Q: The target is a bacterial STAS domain-containing protein: MKVYIFGNGNIKFSEFEVLYLKPLQELVFNKGVEFIVCDFRGVDTLIMEYLKSETPNVTVLHIGEQPRYIPDRYRTKVSQWKVIGSFEDDEARDRYAIENCTHFIAKDFNSSPKRKSGTQKNIELCLTLGKEQIE
The starting binder is a nanobody, numbered sequentially along its chain: QVQLVESGGGLVQAGGSLRLSCAASGITVRDFTMGWYRQAPGKERELVAGILVSDGSTYYADSVKGRFTISRDNAKNTVYLQMNSLKPEDTAVYYCAALDIEGGIKRYWGQGTQVTVSS

Here is the predicted structure of the unmutated complex.
Amino acid sequence: MKVYIFGNGNIKFSEFEVLYLKPLQELVFNKGVEFIVCDFRGVDTLIMEYLKSETPNVTVLHIGEQPRYIPDRYRTKVSQWKVIGSFEDDEARDRYAIENCTHFIAKDFNSSPKRKSGTQKNIELCLTLGKEQIE
Amino acid sequence: QVQLVESGGGLVQAGGSLRLSCAASGITVRDFTMGWYRQAPGKERELVAGILVSDGSTYYADSVKGRFTISRDNAKNTVYLQMNSLKPEDTAVYYCAALDIEGGIKRYWGQGTQVTVSS
């Protein structure tokens, strides 16, 4: 089970707790569950801060030479995390995460009828590829 | 009532071409994420190509990239799959699907059309 976790960069912490932490509470105890996250602000940062002491089974994806964010290694499991940064651009990185996951956790607050966010596009591709949404 | 009707399948020699059509009624193809899926005997159904409703961008499975092209004609309410340089491994039943992401996740399937590529 490989869970891709993504969302908006401007999420409120109260929204993060209800929509992301609740479904994660049981998953982090399962040694057969792996997590895929990116390195942006908002959901990405908050989920990495939650996972840093919970599980070694995390892969962090980024572009460029280093992640924009990764949690402190001191007294955490982050030293056991995998880091992959060989992607050409955001679309290539996101496509890798989507194609390599079996399940995803995501909620989008930033789309309107006139404009769709990158989070909404990634949800659409996950669903089109038959990935299972955890809510 | 939503209906998706595929056509254009058949028997073709390796290296040949086919164009599949998916005529939709009960929905407007512009307002849905549209996809072509295929299922070979003994295999799971897989996404081959898609057009995303959010921005109109396209997706192709690596196995068909550069050979297949998805398109739509909004005036005819029809989605196409142009299949070039066909290989025996492309042999499958091809399905058109419409995915409604707004308001609740619903997926509508066509009946499928057989594509057989002989060597």

A: Every structure and binding outcome here is computed, not measured.

Q: The first variant changes the binder's Y to M at position 59, L to N at 99, I to K at 101 and R to S at 107. In CDR2, Y59 lies against target R95, L125 and L129 and hydrogen-bonds to E99; the others, in CDR3, meet target L127. How does it compare with the starting template?

A: Predicted binding is far weaker, with no reliable pose. Losing an aromatic ring and two hydrophobic side chains probably strips the target's leucines of cover.

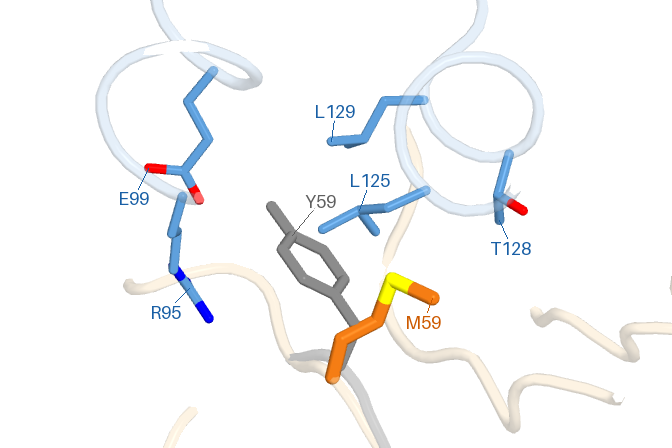
Y to M at position 59 (old gray, new orange), overlaid on the template's pose near target R95, E99, L125 and L129 (blue). In every panel, a dashed line is a polar contact in that particular model; the text goes by what most predictions agree on, which may be fewer bonds.

Q: Next come V to I at position 53, L to F at 99, I to L at 101 and R to K at 107. V53 grazes target E124, L99 touches L127, I101 touches both, and R107 hydrogen-bonds to L127's backbone. Which way does binding move?

A: Downward, in the prediction. I53 gains a backbone hydrogen bond to E124, and F99 reaches target T128. However, K107 makes no steady contact and the binder's Y60 and D62 release target R95, which may outweigh those gains.

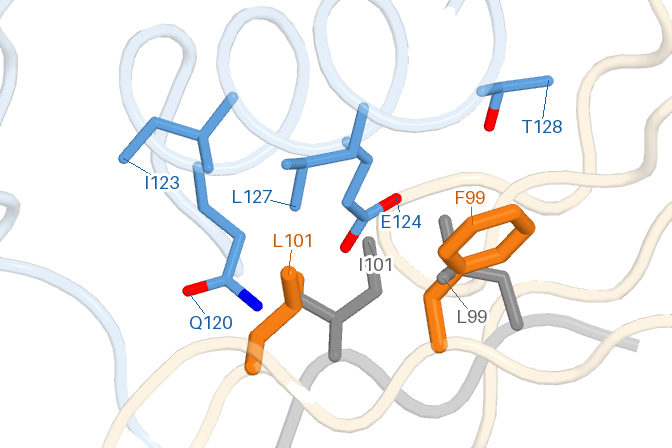
I to L at position 101 and L to F at 99, near target E124, L127 and T128.

Q: Take Y to T at position 59, L to G at 99, I to S at 101 and R to Y at 107, again replacing the tyrosine and three partners of target L127. Is affinity gained or lost?

A: Much predicted affinity is lost, and no dependable pose emerges. The small replacements probably leave the leucines uncovered.

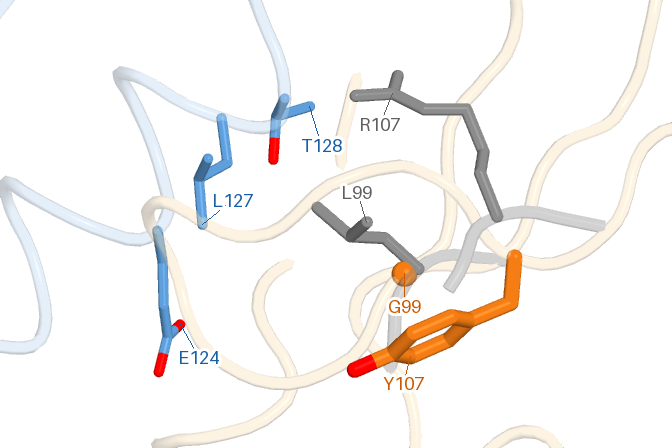
R to Y at position 107 and L to G at 99, overlaid on the template's pose near target L127 and T128.

Q: Consider L to Y at position 52, Y to L at 59, I to L at 101 and I to M at 105. L52 brushes target K121, E124, L125 and T128, Y59 covers L125 and L129, and both isoleucines touch L127. Does the interface suffer?

A: Yes, binding is predicted to suffer badly, leaving the pose uncertain. Tyrosine may crowd position 52, while leucine at 59 cannot hydrogen-bond to target E99.

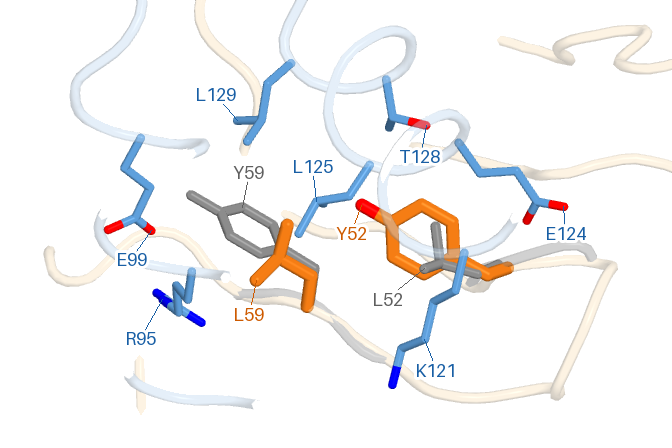
L to Y at position 52 and Y to L at 59, overlaid on the template's pose near target E99, E124 and L125.

Q: How does S to E at position 57, with R to K at 107, compare? S57 has no steady contact, and R107 bonds to target L127's backbone.

A: Modelled binding is far weaker. E57 finds no partner, and K107 only skims target L127 and G130. The lost hydrogen bond or added negative charge may matter, but the contacts hardly explain so large a drop.

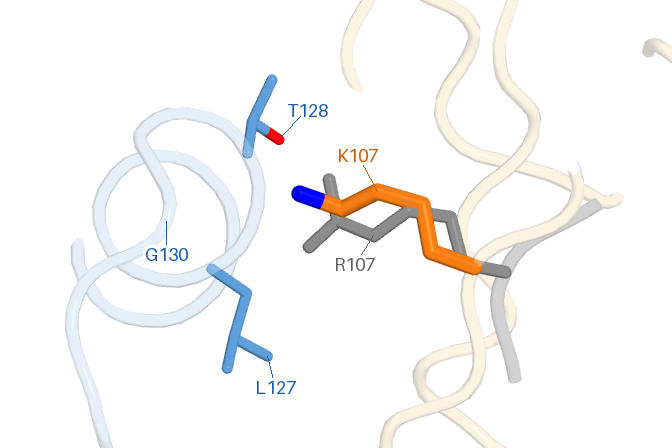
R to K at position 107, near target L127, T128 and G130.

Q: Where does binding go with L to R at position 52 and I to M at 101? L52 sits near target K121 and L125, and I101 rests on E124 and L127.

A: Sharply downward, by prediction, with no trustworthy pose. Arginine may be too long for that spot, or be repelled by K121.

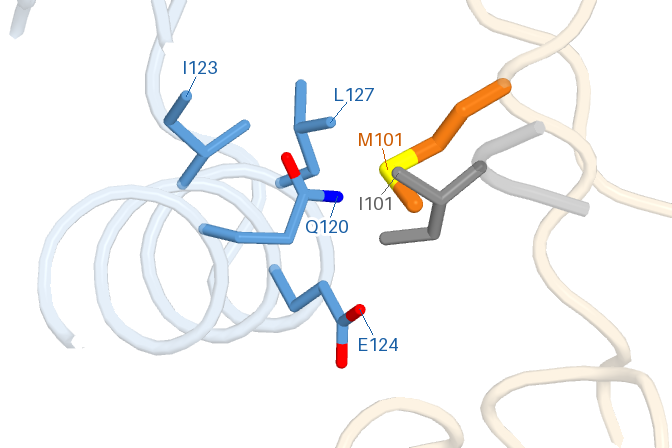
I to M at position 101, near target E124 and L127.

Q: Does L to N at position 99, with R to K at 107, gain or lose affinity? Both original residues contact target L127.

A: It loses predicted affinity. K107 keeps the backbone hydrogen bond this time, but N99 only grazes target L127 and T128, suggesting that a polar amide replaces leucine's packing poorly.

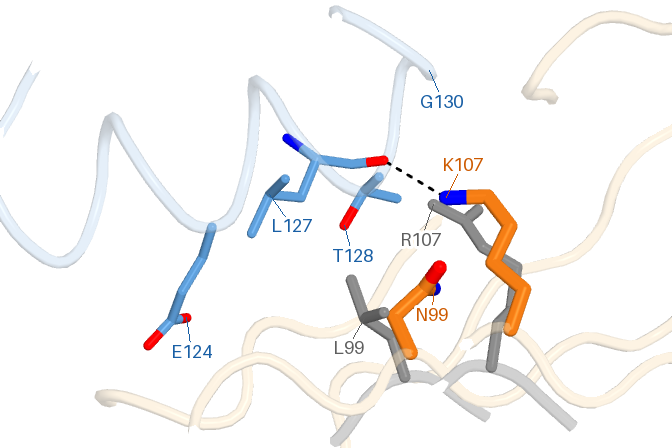
R to K at position 107 and L to N at 99, near target L127 and T128.

Q: Now take V to K at position 53, S to N at 54, D to Q at 55 and I to K at 101. V53 and I101 adjoin target E124, S54 hydrogen-bonds to it and touches K116, and D55 forms a salt bridge with K121. Is the interface damaged?

A: Yes, severely in the model, which finds no convincing pose. Glutamine cannot form that salt bridge, and the added lysines may repel the target's own.

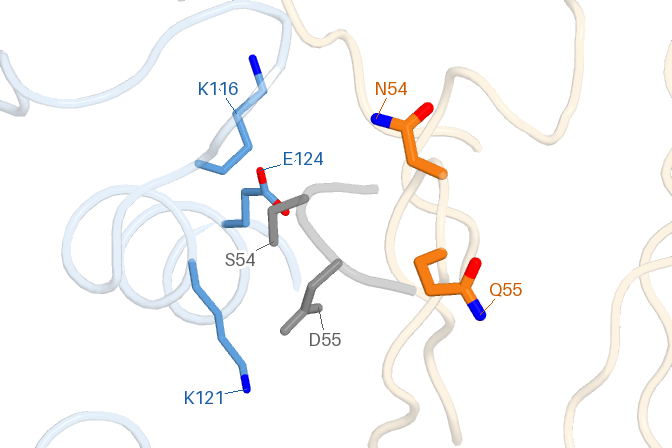
S to N at position 54 and D to Q at 55, overlaid on the template's pose near target K116, K121 and E124.

Q: How does V to L at position 53, with Y to F at 59, fare? V53 brushes target E124, and Y59 hydrogen-bonds to E99.

A: It is predicted to bind more weakly than the template. L53 gains a backbone bond to E124. F59 still covers target R95, L125 and L129 but loses the bond to E99, so the tyrosine's hydroxyl probably contributes.

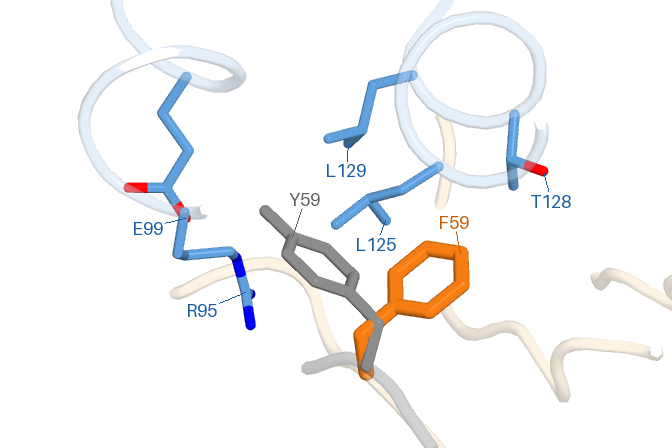
Y to F at position 59, near target R95, E99, L125 and L129.

Q: Which direction follows S to Y at position 54 and S to E at 57? Of the two, only S54 contacts the target, at K116 and E124.

A: Steeply downward in the prediction, without a settled pose. Tyrosine may not fit where serine bonds to E124, though E57 also appeared in an earlier large drop.

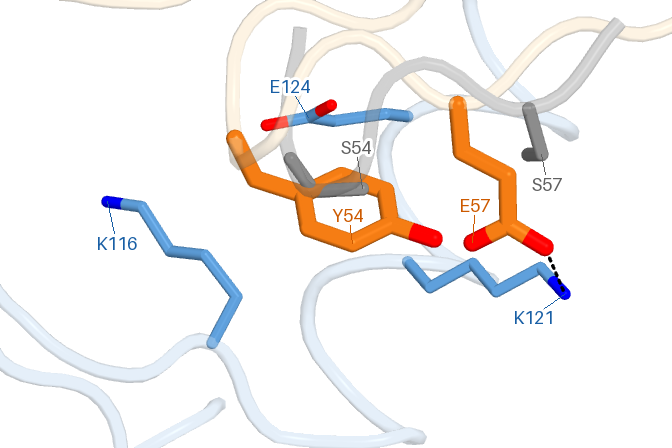
S to Y at position 54 and S to E at 57, near target K116, K121 and E124.

Q: Next are L to V at position 52, S to T at 57, L to P at 99 and I to L at 101. L52 skims target L125, S57 has no steady partner, and the others touch L127. Does affinity rise or fall?

A: Expected affinity falls a long way, and the pose is unresolved. Proline may distort CDR3, and valine has less reach than leucine.

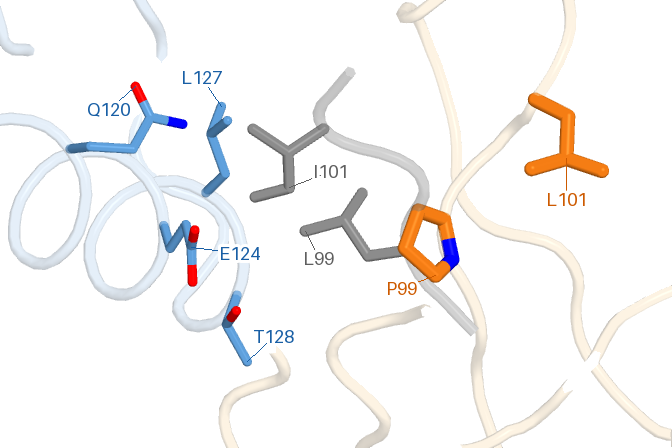
I to L at position 101 and L to P at 99, overlaid on the template's pose near target E124 and L127.

Q: Do R to S at position 30, D to R at 31, V to A at 53 and D to T at 100 harm the interface? Only V53 touches the target, lightly, at E124.

A: No, predicted binding benefits, and this variant becomes the template. The binder's A53 backbone and T33 now hydrogen-bond to E124, S54 reaches target K121, and I101 shifts from E124 and L127 toward Q120. The other substitutions make no steady contact. Those same hydrogen bonds appeared in the weaker I53 and L53 variants, so they alone don't explain the gain.

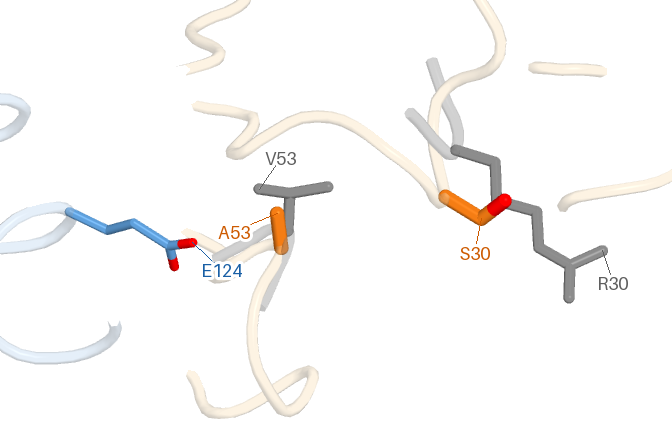
V to A at position 53 and R to S at 30, with target E124.

Q: How does the new template compare with T to S at position 33, A to T at 53, L to G at 99 and I to V at 101? T33, in CDR1, and A53 bond to target E124, L99 touches L127, and I101 meets Q120 and I123.

A: The variant's predicted binding is far weaker, with no credible pose. Glycine removes the side chain against L127 and may loosen CDR3.

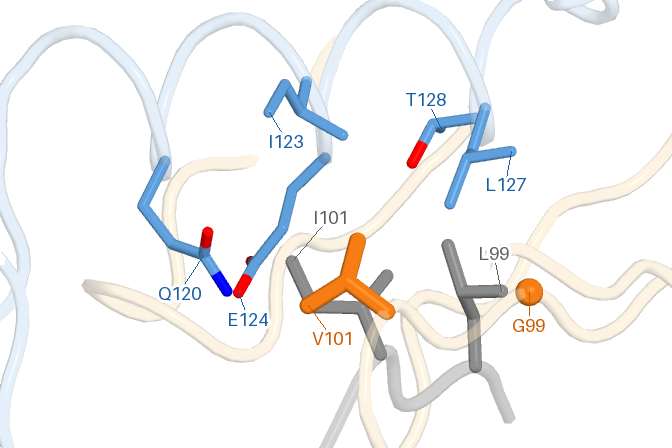
I to V at position 101 and L to G at 99, near target Q120, I123 and L127.

Q: Which way does binding go with T to N at position 33 and D to E at 55? The originals pair with target E124 and K121, respectively.

A: Far downward, as modelled, and no clear pose remains. Charge is preserved, so these polar contacts may depend on side-chain length and shape.

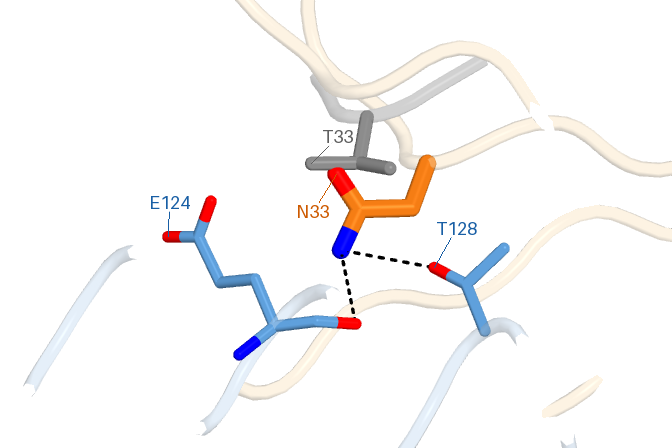
T to N at position 33, near target E124 and T128.

Q: Is affinity gained or lost with G to D at position 56 and R to W at 107? G56 has no steady contact, and R107 bonds to target L127's backbone.

A: Predicted affinity is gained, making this the template. W107 trades the hydrogen bond for packing against L127, which plausibly suits a broad aromatic ring. D56 finds no steady partner, though its contribution cannot be excluded.

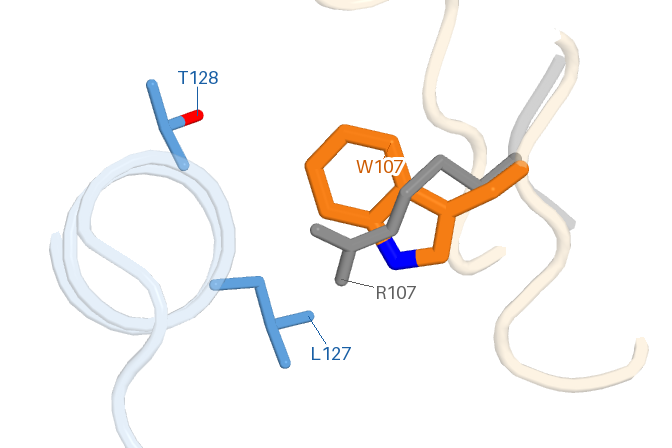
R to W at position 107, near target L127 and T128.

Q: Consider L to D at position 52, D to T at 55, Y to H at 59 and E to R at 102. L52 now presses against target K121, E124 and L125, D55 pairs with K121, Y59 bonds to E99, and E102 grazes K116. Is there damage?

A: Yes, heavy predicted damage, with no reliable pose. Threonine cannot keep the salt bridge, and D52 would probably place negative charge beside E124.

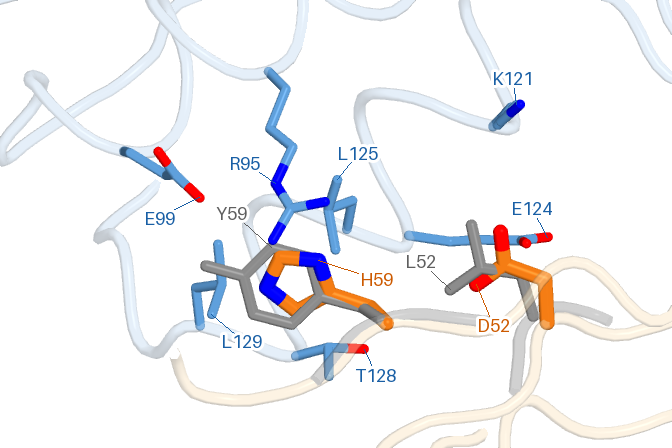
Y to H at position 59 and L to D at 52, overlaid on the template's pose near target E99, K121, E124 and L125.

Q: How does L to K at position 52, with Y to L at 59, compare? Both originals cover target L125.

A: Computed binding is far weaker, and the pose is uncertain. Adding a charge and removing the ring probably disrupts that hydrophobic cover.

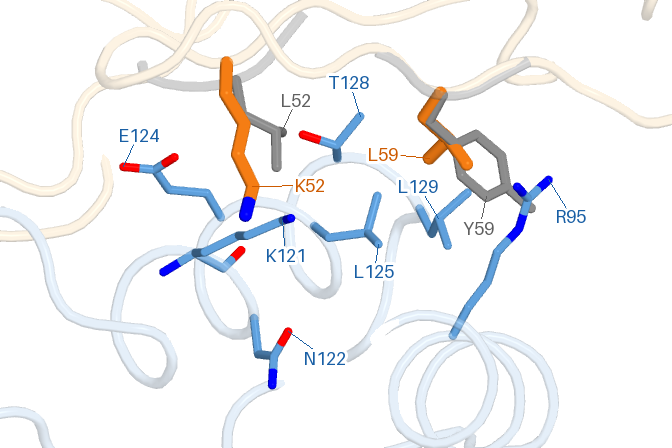
Y to L at position 59 and L to K at 52, overlaid on the template's pose near target E99, K121, L125 and L129.

Q: Which design is best overall?

A: The template carrying S30, R31, A53, D56, T100 and W107, which has a confidently modelled interface and far better predicted binding than the start: QVQLVESGGGLVQAGGSLRLSCAASGITVSRFTMGWYRQAPGKERELVAGILASDDSTYYADSVKGRFTISRDNAKNTVYLQMNSLKPEDTAVYYCAALTIEGGIKWYWGQGTQVTVSS

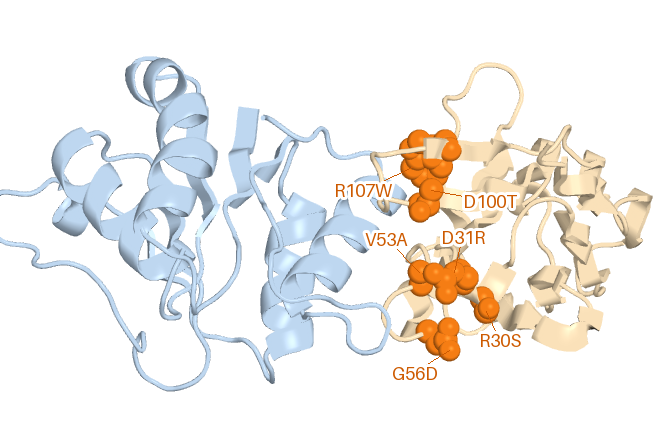
The final complex, with the target pale blue, the binder pale orange and changed side chains as orange spheres.

Q: What does this target want from a binder?

A: The predictions favor hydrophobic cover for its helical leucines. Binder L99, I105 and W107 surround target L127, L52 and Y59 cover L125, and framework L47 meets T128 and L129. Nearby, I101 rests on target Q120 and I123.

They also favor well-fitted polar partners: binder T33, S54 and the A53 backbone for target E124, D55 for K121, Y59's hydroxyl for E99, and Y37 for T128's backbone.

They disfavor variants that replace L52 or Y59, put polar residues, glycine or proline at 99, lengthen the side chains at 33, 54 or 55, or introduce E57 or K107. Every substitution came with others, so these individual preferences remain inferences.